Q: The target is the HicB-like antitoxin of toxin-antitoxin system domain-containing protein from Thermus, possibly just one domain: MPRYTAVLYEDPESPGQWIAEFPALPQAHSFGRTPEEALAHAKEALELVLAFLKAEGKPFPPDVRVAEVGVDAA

The starting antibody Fv, numbered sequentially along its heavy (H:) and light (L:) chains, is: VH: QVQLVESGGGVVQPGRSLRLSCAASGFKLKYYDMHWVRQAPGKGLEWVAVIEGRIGEKSYIESVKGRFTISRDNSKNTLYLQMNSLRVEDTAVYYCALDEDPHLPSFDNWGQGTLVTVSS VL: DVVMTQSPLSLAVTLGQPASISCRSTQSLQLTEDITLLNWFQQRPGQSPRRLIYKKGERSSGVPDRFSGSESGTDFTLKISRVEAEDVGLYYCMQSLKEPYTFGQGTKVEIK

Modelled complex:
């Protein structure tokens, strides 16, 4: 059962609109009025994108790595 | 209210260029896949091109590759089709079409179309 | 490319009678158990196309229930249970599983 890292953020051009996307599968992006809704839609989109890859005989890509980088800022 | 309005069609000679526009309202183009579909007079429908919403990846039918470019301007919420090196067989009504589900192509909304005539 | 073949290409129907349009694909269009990427469109005279049926026989919003779609393998059928005057026009099937997306040749429906 594959797992993919999701990134969630509010669209700065559309206040109140949340974007959910997967760096490893950017075509599986989705949106919603809340982070929870955007993520639920993104899960559906991810399932569809993976189904299309399987139908085309293409491999599932590996997930990305996540790291946090601290900096000194005033 | 989703609305799609094409413009920019006209009569041109073979070898010339035209730029079609599709003005979108009621939704933000940047979230959705947008397509061009054409219909030659008295003929059937032919899918021409798509631009993917988020990534902006583009695909075309073979007969227009290298001649047509699909693009968009998200700030104007407008889709474009640049048509270069036009041929008589490109004569058609050109429609823009939208998938309200950005991952399930089904063309649930269409514009009214704009006519392109390529003739000597 | 996936080839979509419609039959008949022209259909004259008595008002109030059923109509049936067939579409055949050169390969399976099934994406998931619940999703088959075969779509039906209506184009009334002088108008742009309008989606009627998508997925596994789902009707688009505002489409009357006299329209229905069915499938068996790679064979697809659009049925109109009772043809009305407003149903005159062209009907197209389209597959959207694999680029390039491809349409059938169209079926012209007329009232006789």
């Amino acid at each position: 059962m594959p797992r993919y890292t999701a990134v969630l953020y509010e669209d700065p051009e559309s206040p109140g609109q949340w974007i959910a996307e997967f760096p490893a599968l950017p075509q599986a992006h989705s949106f919603g009025r809340t982070p929870e809704e955007a993520l639920a839609h993104a899960k559906e989109a991810l399932e569809l994108v993976l189904a299309f890859l399987k139908a085309e005989g293409k491999p599932f890509p590996p997930d990305v790595r996540v790291a946090e980088v601290g900096v000194d800022a005033a | 209210q989703v609305q799609l309005v094409e413009s920019g069609g006209g009569v041109v000679q073979p070898g010339r260029s035209l730029r079609l526009s599709c003005a979108a309202s009621g939704f933000k183009l940047k979230y959705y896949d947008m397509h061009w579909v054409r219909q030659a007079p008295g003929k059937g429908l032919e899918w021409v091109a798509v631009i993917e919403g988020r990534i902006g990846e583009k695909s075309y039918i073979e007969s227009v590759k290298g001649r047509f470019t699909i693009s968009r301007d998200n700030s104007k919420n407008t889709l474009y089709l640049q048509m270069n090196s036009l041929r008589v067989e490109d004569t058609a009504v050109y429609y823009c079409a939208l998938d309200e589900d950005p991952h399930l192509p089904s063309f649930d909304n269409w514009g009214q179309g704009t006519l392109v005539t390529v003739s000597s | 490319d996936v080839v979509m073949t419609q039959s008949p290409l022209s259909l004259a129907v008595t008002l109030g009678q059923p109509a049936s349009i067939s579409c055949r694909s050169t390969q399976s269009l099934q994406l998931t158990e619940d999703i088959t990427l075969l779509n039906w469109f209506q184009q009334r005279p002088g108008q742009s196309p309008r989606r009627l049926i998508y997925k596994k026989g789902e009707r688009s919003s505002g489409v009357p229930d006299r329209f229905s779609g069915s499938e068996s393998g790679t064979d697809f059928t659009l049925k109109i249970s009772r043809v009305e005057a407003e149903d005159v026009g062209l009907y197209y099937c389209m597959q959207s599983l694999k680029e390039p997306y491809t349409f059938g040749q169209g079926t012209k429906v007329e009232i006789k």

A: Every structure and outcome here is a computed prediction, not a laboratory measurement.

Q: The first round makes H:Glu52His and L:Leu31Trp. H:Glu52 has no stable contact, and L:Leu31 rests against the target's Ala51 and Phe52. Is the binder predicted to become less sticky?

A: Yes, much less, so the starting design stays. No reliable pose emerges. Tryptophan may be too bulky there, but either mutation could be responsible.

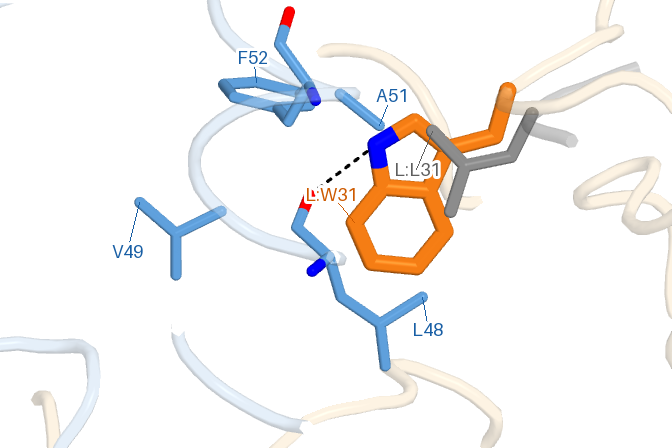
L:Leu31Trp near Leu48, Ala51 and Phe52, with the old side chain gray, the new one orange and target residues blue. Here and below, any dashes link polar atoms that lie close in one sampled model; only those that persist from model to model count as bonds in the text.

Q: H:Lys28 hydrogen-bonds to Ser14, and L:Leu97 touches Phe52. How do H:Lys28His and L:Leu97Ile affect predicted affinity?

A: Not discernibly, and neither is kept. Histidine loses Ser14, and isoleucine only grazes Phe52. H:Lys30 picks up a hydrogen bond to Ser14, which may compensate.

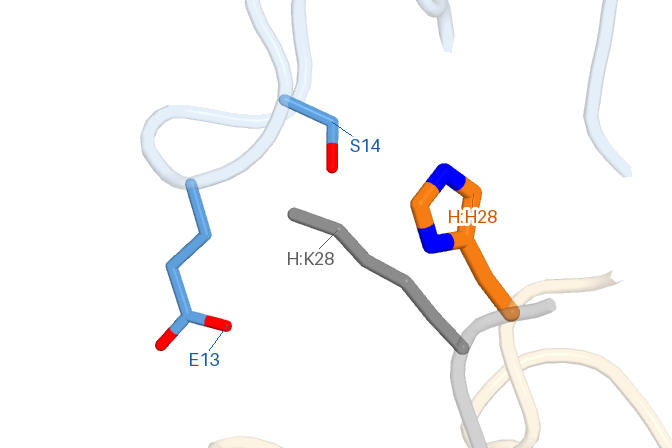
H:Lys28His near Glu13 and Ser14.

Q: Next come H:Tyr31Ile, H:Leu104Val, L:Leu31Lys and L:Leu97Ile. H:Tyr31 hydrogen-bonds to Asp11 and lies against Gln17, Ile19 and Phe31. H:Leu104 brushes Leu48, and both light-chain leucines meet Phe52. Where does this land relative to the best design so far?

A: Far below it in the predictions, with no trustworthy pose. Losing tyrosine's ring and hydroxyl while putting a charge beside nonpolar Phe52 plausibly hurts.

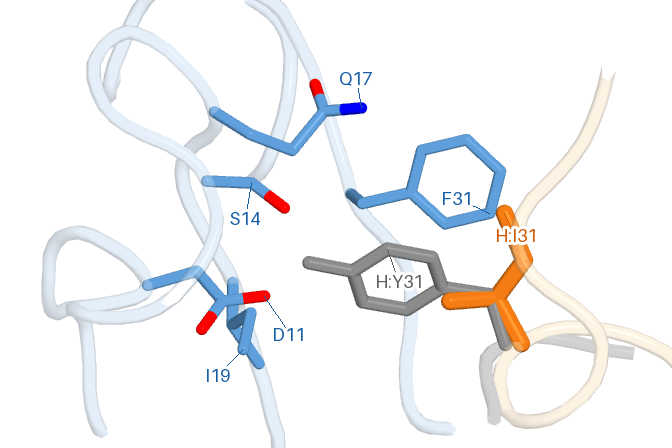
H:Tyr31Ile, overlaid on the earlier pose, near Asp11, Gln17, Ile19 and Phe31.

Q: H:Tyr32 leans on Phe31, and L:Leu31 on Ala51 and Phe52. With H:Tyr32Leu and L:Leu31Ile, would the modelled binder hold on more firmly?

A: No, less firmly, and the pose is uncertain. Both replacements are hydrophobic, so shape may matter as well as greasiness.

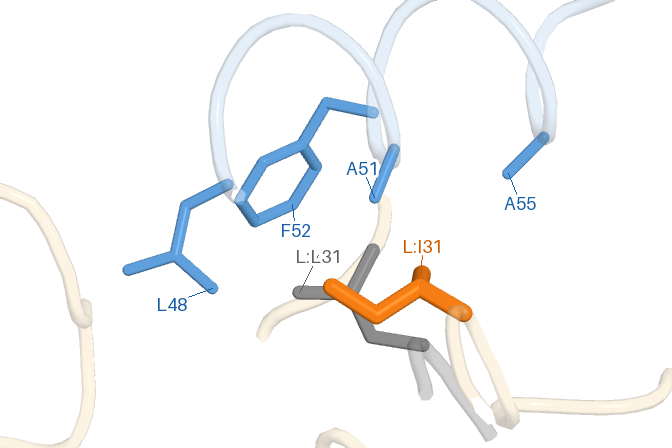
L:Leu31Ile near Ala51 and Phe52.

Q: Take H:Tyr31Ile, H:Tyr32Asn and L:Leu97Phe, where both tyrosines contact Phe31 and the leucine contacts Phe52. A colleague expects poorer binding. Do the predictions agree?

A: Yes, they do. H:Ile31 keeps only Phe31, H:Asn32 makes no lasting contact, and L:Phe97 reaches Ala55. Nearby bonds rearrange, and H:Lys30 loses its salt bridge to Glu13. The missing tyrosines are the likely cost.

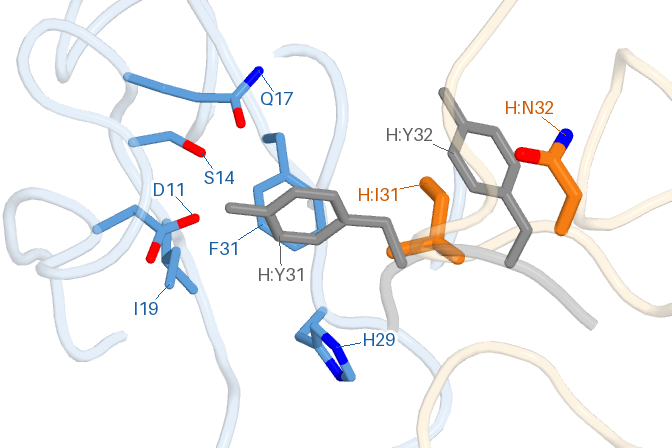
H:Tyr31Ile and H:Tyr32Asn near Asp11, Ile19 and Phe31.

Q: H:Arg54 forms a salt bridge with Glu21, hydrogen-bonds to Tyr9 and touches His29. H:Ile55 covers Pro26 and Gln27. What happens with H:Arg54Asn and H:Ile55Val?

A: Predicted binding is roughly unchanged, and the start remains best. Asparagine hydrogen-bonds to Glu21 and keeps His29, while valine retains Pro26. The salt bridge seems dispensable.

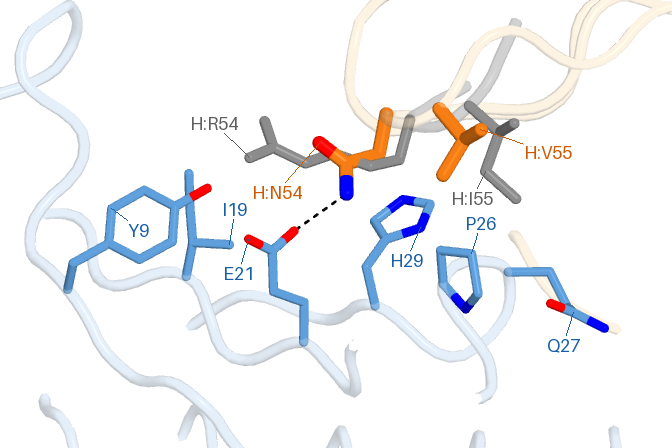
H:Arg54Asn and H:Ile55Val near Tyr9, Glu21, Pro26 and His29.

Q: At those same two sites, take H:Arg54Lys and H:Ile55Leu, plus L:Leu31Glu beside Ala51 and Phe52. Is the binder expected to be less sticky?

A: Yes, far less, with no dependable pose. The heavy-chain mutations are conservative, so suspicion falls on glutamate, whose charge is costly to bury against a nonpolar surface.

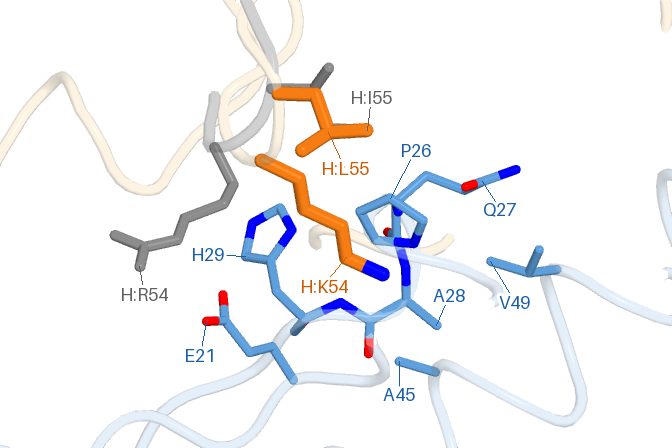
H:Arg54Lys and H:Ile55Leu, overlaid on the earlier pose, near Glu21, Pro26 and His29.

Q: H:Lys28 bonds to Ser14, while L:Leu31 and L:Leu37 share Phe52. What is the computed effect of H:Lys28Gly, L:Leu31Phe and L:Leu37Met?

A: Affinity falls sharply, and the pose is unresolved. The Ser14 bond was given up earlier without harm, so disturbed packing around Phe52 seems likelier, though glycine could also loosen its loop.

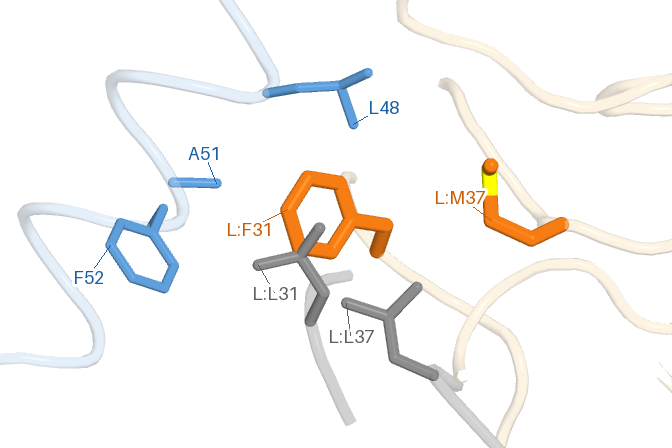
L:Leu31Phe and L:Leu37Met near Leu48, Ala51 and Phe52.

Q: H:Lys30 forms salt bridges with Asp11 and Glu13, and H:Ile55 touches Pro26 and Gln27. Where do H:Lys30His and H:Ile55Lys land?

A: On par in the predictions, so neither is adopted. Histidine hydrogen-bonds to Asp11, while the new lysine keeps Pro26 and pairs with Glu21. That salt bridge may offset those lost.

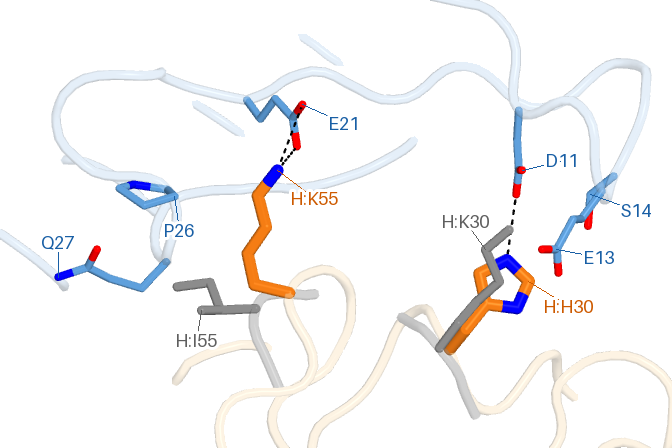
H:Lys30His and H:Ile55Lys near Asp11, Glu13, Glu21 and Pro26.

Q: This round combines H:Lys28Thr, H:Arg54Tyr, H:Ile55Leu and L:Leu97Phe. The old residues' partners include Ser14, Glu21, Pro26 and Phe52, respectively. Would the predicted hold be firmer?

A: Yes, and this becomes the best design so far. H:Thr28 releases Ser14. H:Tyr54 hydrogen-bonds to Tyr9 and lies on Ile19, H:Leu55 spans Pro26 and His29, and L:Phe97 meets Ala55. The H:Gly53 backbone also bonds to His29. Tyrosine may suit this partly nonpolar strand surface, but no single mutation can claim the gain.

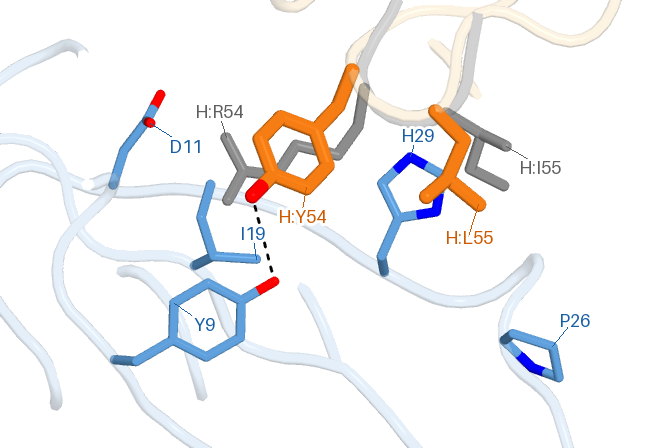
H:Arg54Tyr and H:Ile55Leu near Tyr9, Ile19, Pro26 and His29, with the old binder overlaid on the new pose.

Q: On that design, H:Lys30 pairs with Asp11 and Glu13, H:Leu104 touches Leu48, and L:Leu31 meets Ala51 and Phe52. Is it true that H:Lys30Glu, H:Leu104Ile and L:Leu31Pro weaken predicted binding?

A: Yes, greatly, leaving no credible pose. Glutamate would face two acidic residues, and proline could distort the light-chain loop.

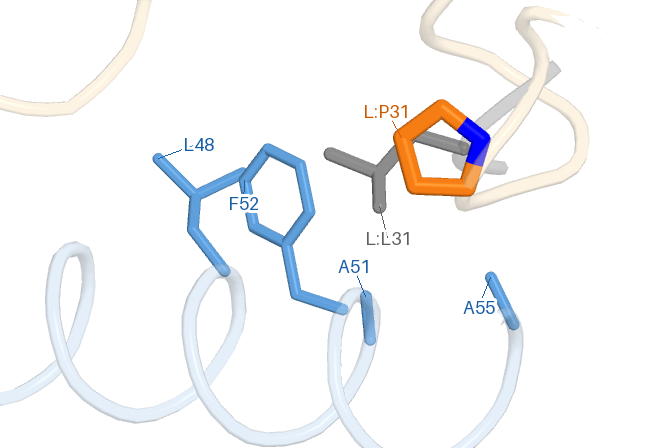
L:Leu31Pro, overlaid on the earlier pose, near Ala51 and Phe52.

Q: H:His103 touches Ala28 and Ala45 and bonds to the His29 backbone. What happens with H:His103Tyr, together with H:Lys30Tyr and H:Tyr31Lys by Asp11, and L:Leu31Ile by Phe52?

A: Predicted binding gets much weaker. Without a reliable pose the cause is unclear, though the round disturbs both ends of the interface.

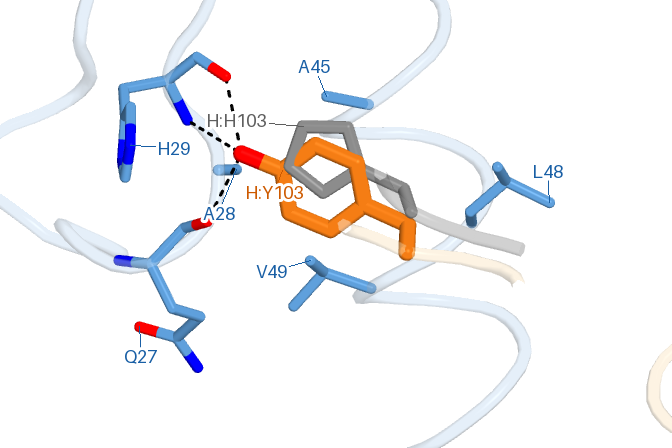
H:His103Tyr near Ala28, His29 and Ala45.

Q: Next are H:Lys30Asp, H:Gly53Asn, H:Tyr54Arg and H:His103Arg. The lysine pairs with Asp11 and Glu13, the tyrosine meets Tyr9 and Ile19, and the other two bond to His29. Is the modelled binder less sticky?

A: Yes, far less. H:Asp30 loses both salt bridges, although H:Arg54 takes up Asp11. H:Asn53 and H:Arg103 give up their hydrogen bonds for glancing contacts. Aspartate is probably repelled, and arginine seems ill suited to the nonpolar helix face.

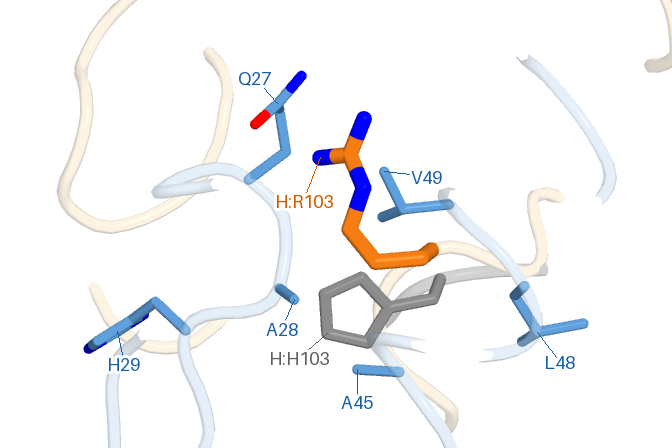
H:His103Arg near Gln27, Ala45 and Leu48.

Q: H:Pro102 has no stable contact, H:His103 sits by Ala28, His29 and Ala45, and L:Gln30 grazes Ala55. How do H:Pro102Thr, H:His103Ile and L:Gln30Val affect computed affinity?

A: It increases, and all three carry forward. H:Ile103 nestles against Ala45, Leu48 and Phe52, while the threonine and valine make only light contact. H:Leu104 gains Phe52, and H:Glu52 gains His29. Trading a hydrogen bond for hydrophobic packing probably helps, though isoleucine is not tested alone.

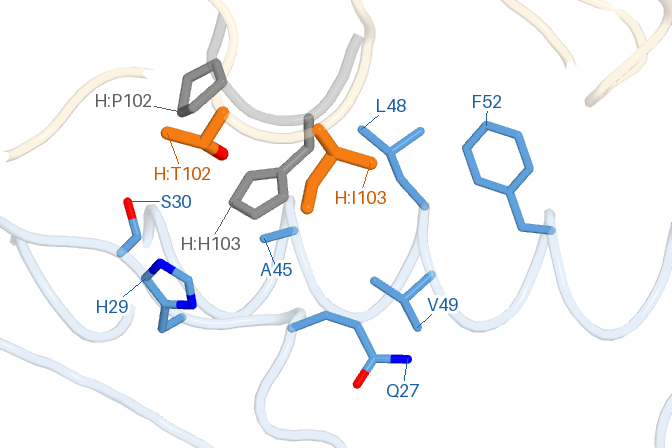
H:His103Ile and H:Pro102Thr near His29, Ala45, Leu48 and Phe52.

Q: Both H:Tyr31 and H:Tyr32 still lie on Phe31, with the former also reaching Asp11, Gln17 and Ile19. Where do H:Tyr31Asn and H:Tyr32Asp land?

A: Far below the best design so far, by prediction. Asparagine retains only Phe31, aspartate has no stable partner, and H:Gly53 loses its bond to His29. Small polar side chains apparently cannot replace the rings.

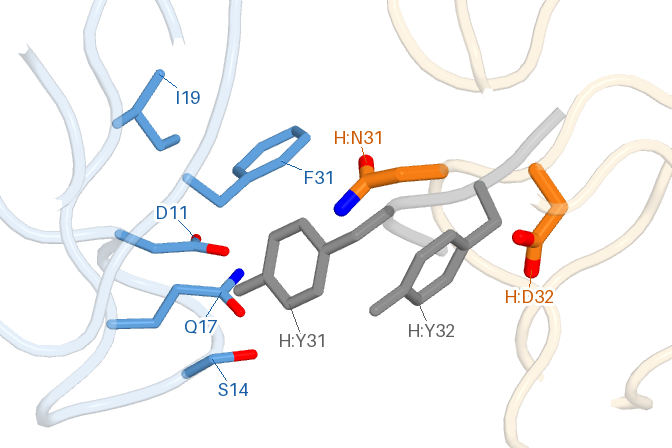
H:Tyr31Asn and H:Tyr32Asp near Asp11, Ile19 and Phe31.

Q: H:Asp101 just brushes Leu48, and L:Ser96 has no stable contact. Would H:Asp101Glu and L:Ser96Gly give a firmer hold?

A: Yes, the predicted hold is firmer, and both are kept. Neither new residue steadily touches the target, though H:Tyr54 gains contact with His29. The contacts do little to explain this result.

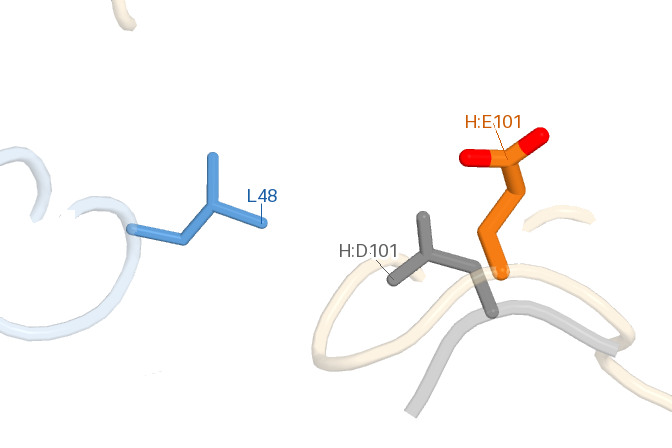
H:Asp101Glu near Leu48.

Q: H:Tyr31 bonds to Asp11 and covers Gln17, Ile19 and Phe31, while L:Leu31 meets Ala51 and Phe52. My colleague expects H:Tyr31Asp with L:Leu31Ile to bind more poorly. Is that the prediction?

A: Yes, by a wide margin. Isoleucine keeps both contacts. Aspartate bonds to Gln17 and touches Phe31, but puts its negative charge near Asp11, and H:Lys30 loses Glu13. Repulsion and the lost ring are the likely causes.

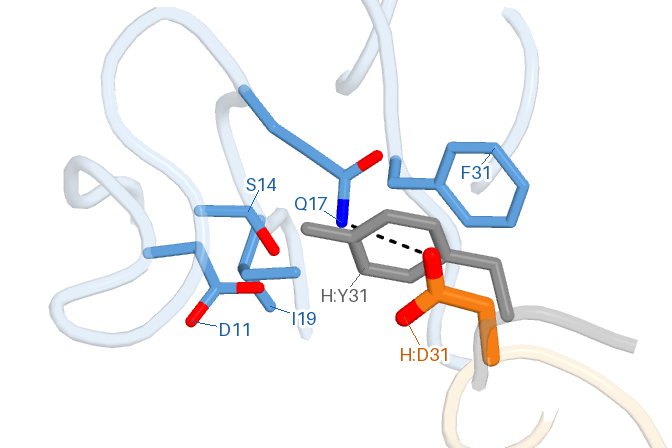
H:Tyr31Asp near Asp11, Gln17 and Phe31.

Q: H:Leu55 touches His29, L:Val30 grazes Ala55, and L:Leu31 meets Ala51 and Phe52. What happens with H:Leu55Val, L:Val30Trp and L:Leu31Trp?

A: Predicted binding gets far weaker. Valine keeps His29, L:Trp30 rests on Ala55, and L:Trp31 adds packing and a backbone hydrogen bond at Leu48. However, H:Ile103 loses Phe52, H:Leu104 loses Leu48, and H:Tyr54 loses His29. The large rings may crowd out the heavy chain.

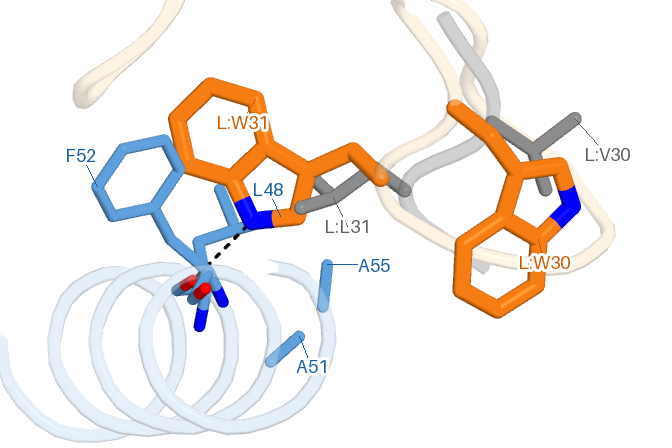
L:Leu31Trp and L:Val30Trp near Leu48, Ala51, Phe52 and Ala55.

Q: Which design is best overall?

A: The one combining H:Lys28Thr, H:Arg54Tyr, H:Ile55Leu, H:Asp101Glu, H:Pro102Thr, H:His103Ile, L:Gln30Val, L:Ser96Gly and L:Leu97Phe. It is predicted to bind far better than the start, with a confidently modelled interface: VH: QVQLVESGGGVVQPGRSLRLSCAASGFTLKYYDMHWVRQAPGKGLEWVAVIEGYLGEKSYIESVKGRFTISRDNSKNTLYLQMNSLRVEDTAVYYCALDEETILPSFDNWGQGTLVTVSS VL: DVVMTQSPLSLAVTLGQPASISCRSTQSLVLTEDITLLNWFQQRPGQSPRRLIYKKGERSSGVPDRFSGSESGTDFTLKISRVEAEDVGLYYCMQGFKEPYTFGQGTKVEIK

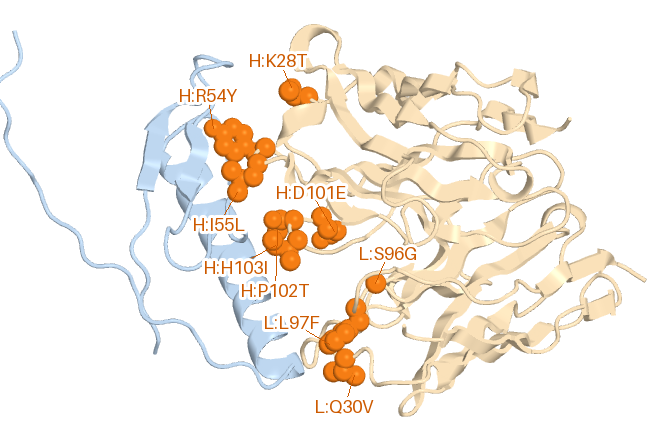
The final complex, with the target pale blue, the binder pale orange and side chains that differ from the start as orange spheres.

Q: What does this target want from a binder?

A: The predictions favor hydrophobic side chains along the helix face from Ala45 to Ala55, supplied by H:Ile103, H:Leu104, L:Leu31, L:Leu37 and L:Phe97, all converging on Phe52. On the strands, they favor tyrosines: H:Tyr31 and H:Tyr32 over Phe31, and H:Tyr54 by Tyr9 and Ile19. H:Lys30 complements acidic Asp11 and Glu13, while H:Glu52, H:Gly53 and H:Leu55 gather around His29. H:28 and H:55 appear relatively tolerant.

The predictions disfavor acids at H:30 or H:31, removing the rings at H:31 and H:32, and charge or excess bulk against the helix. Every round replacing L:Leu31 fares worse, so leucine is the safest choice there, although it is never mutated alone.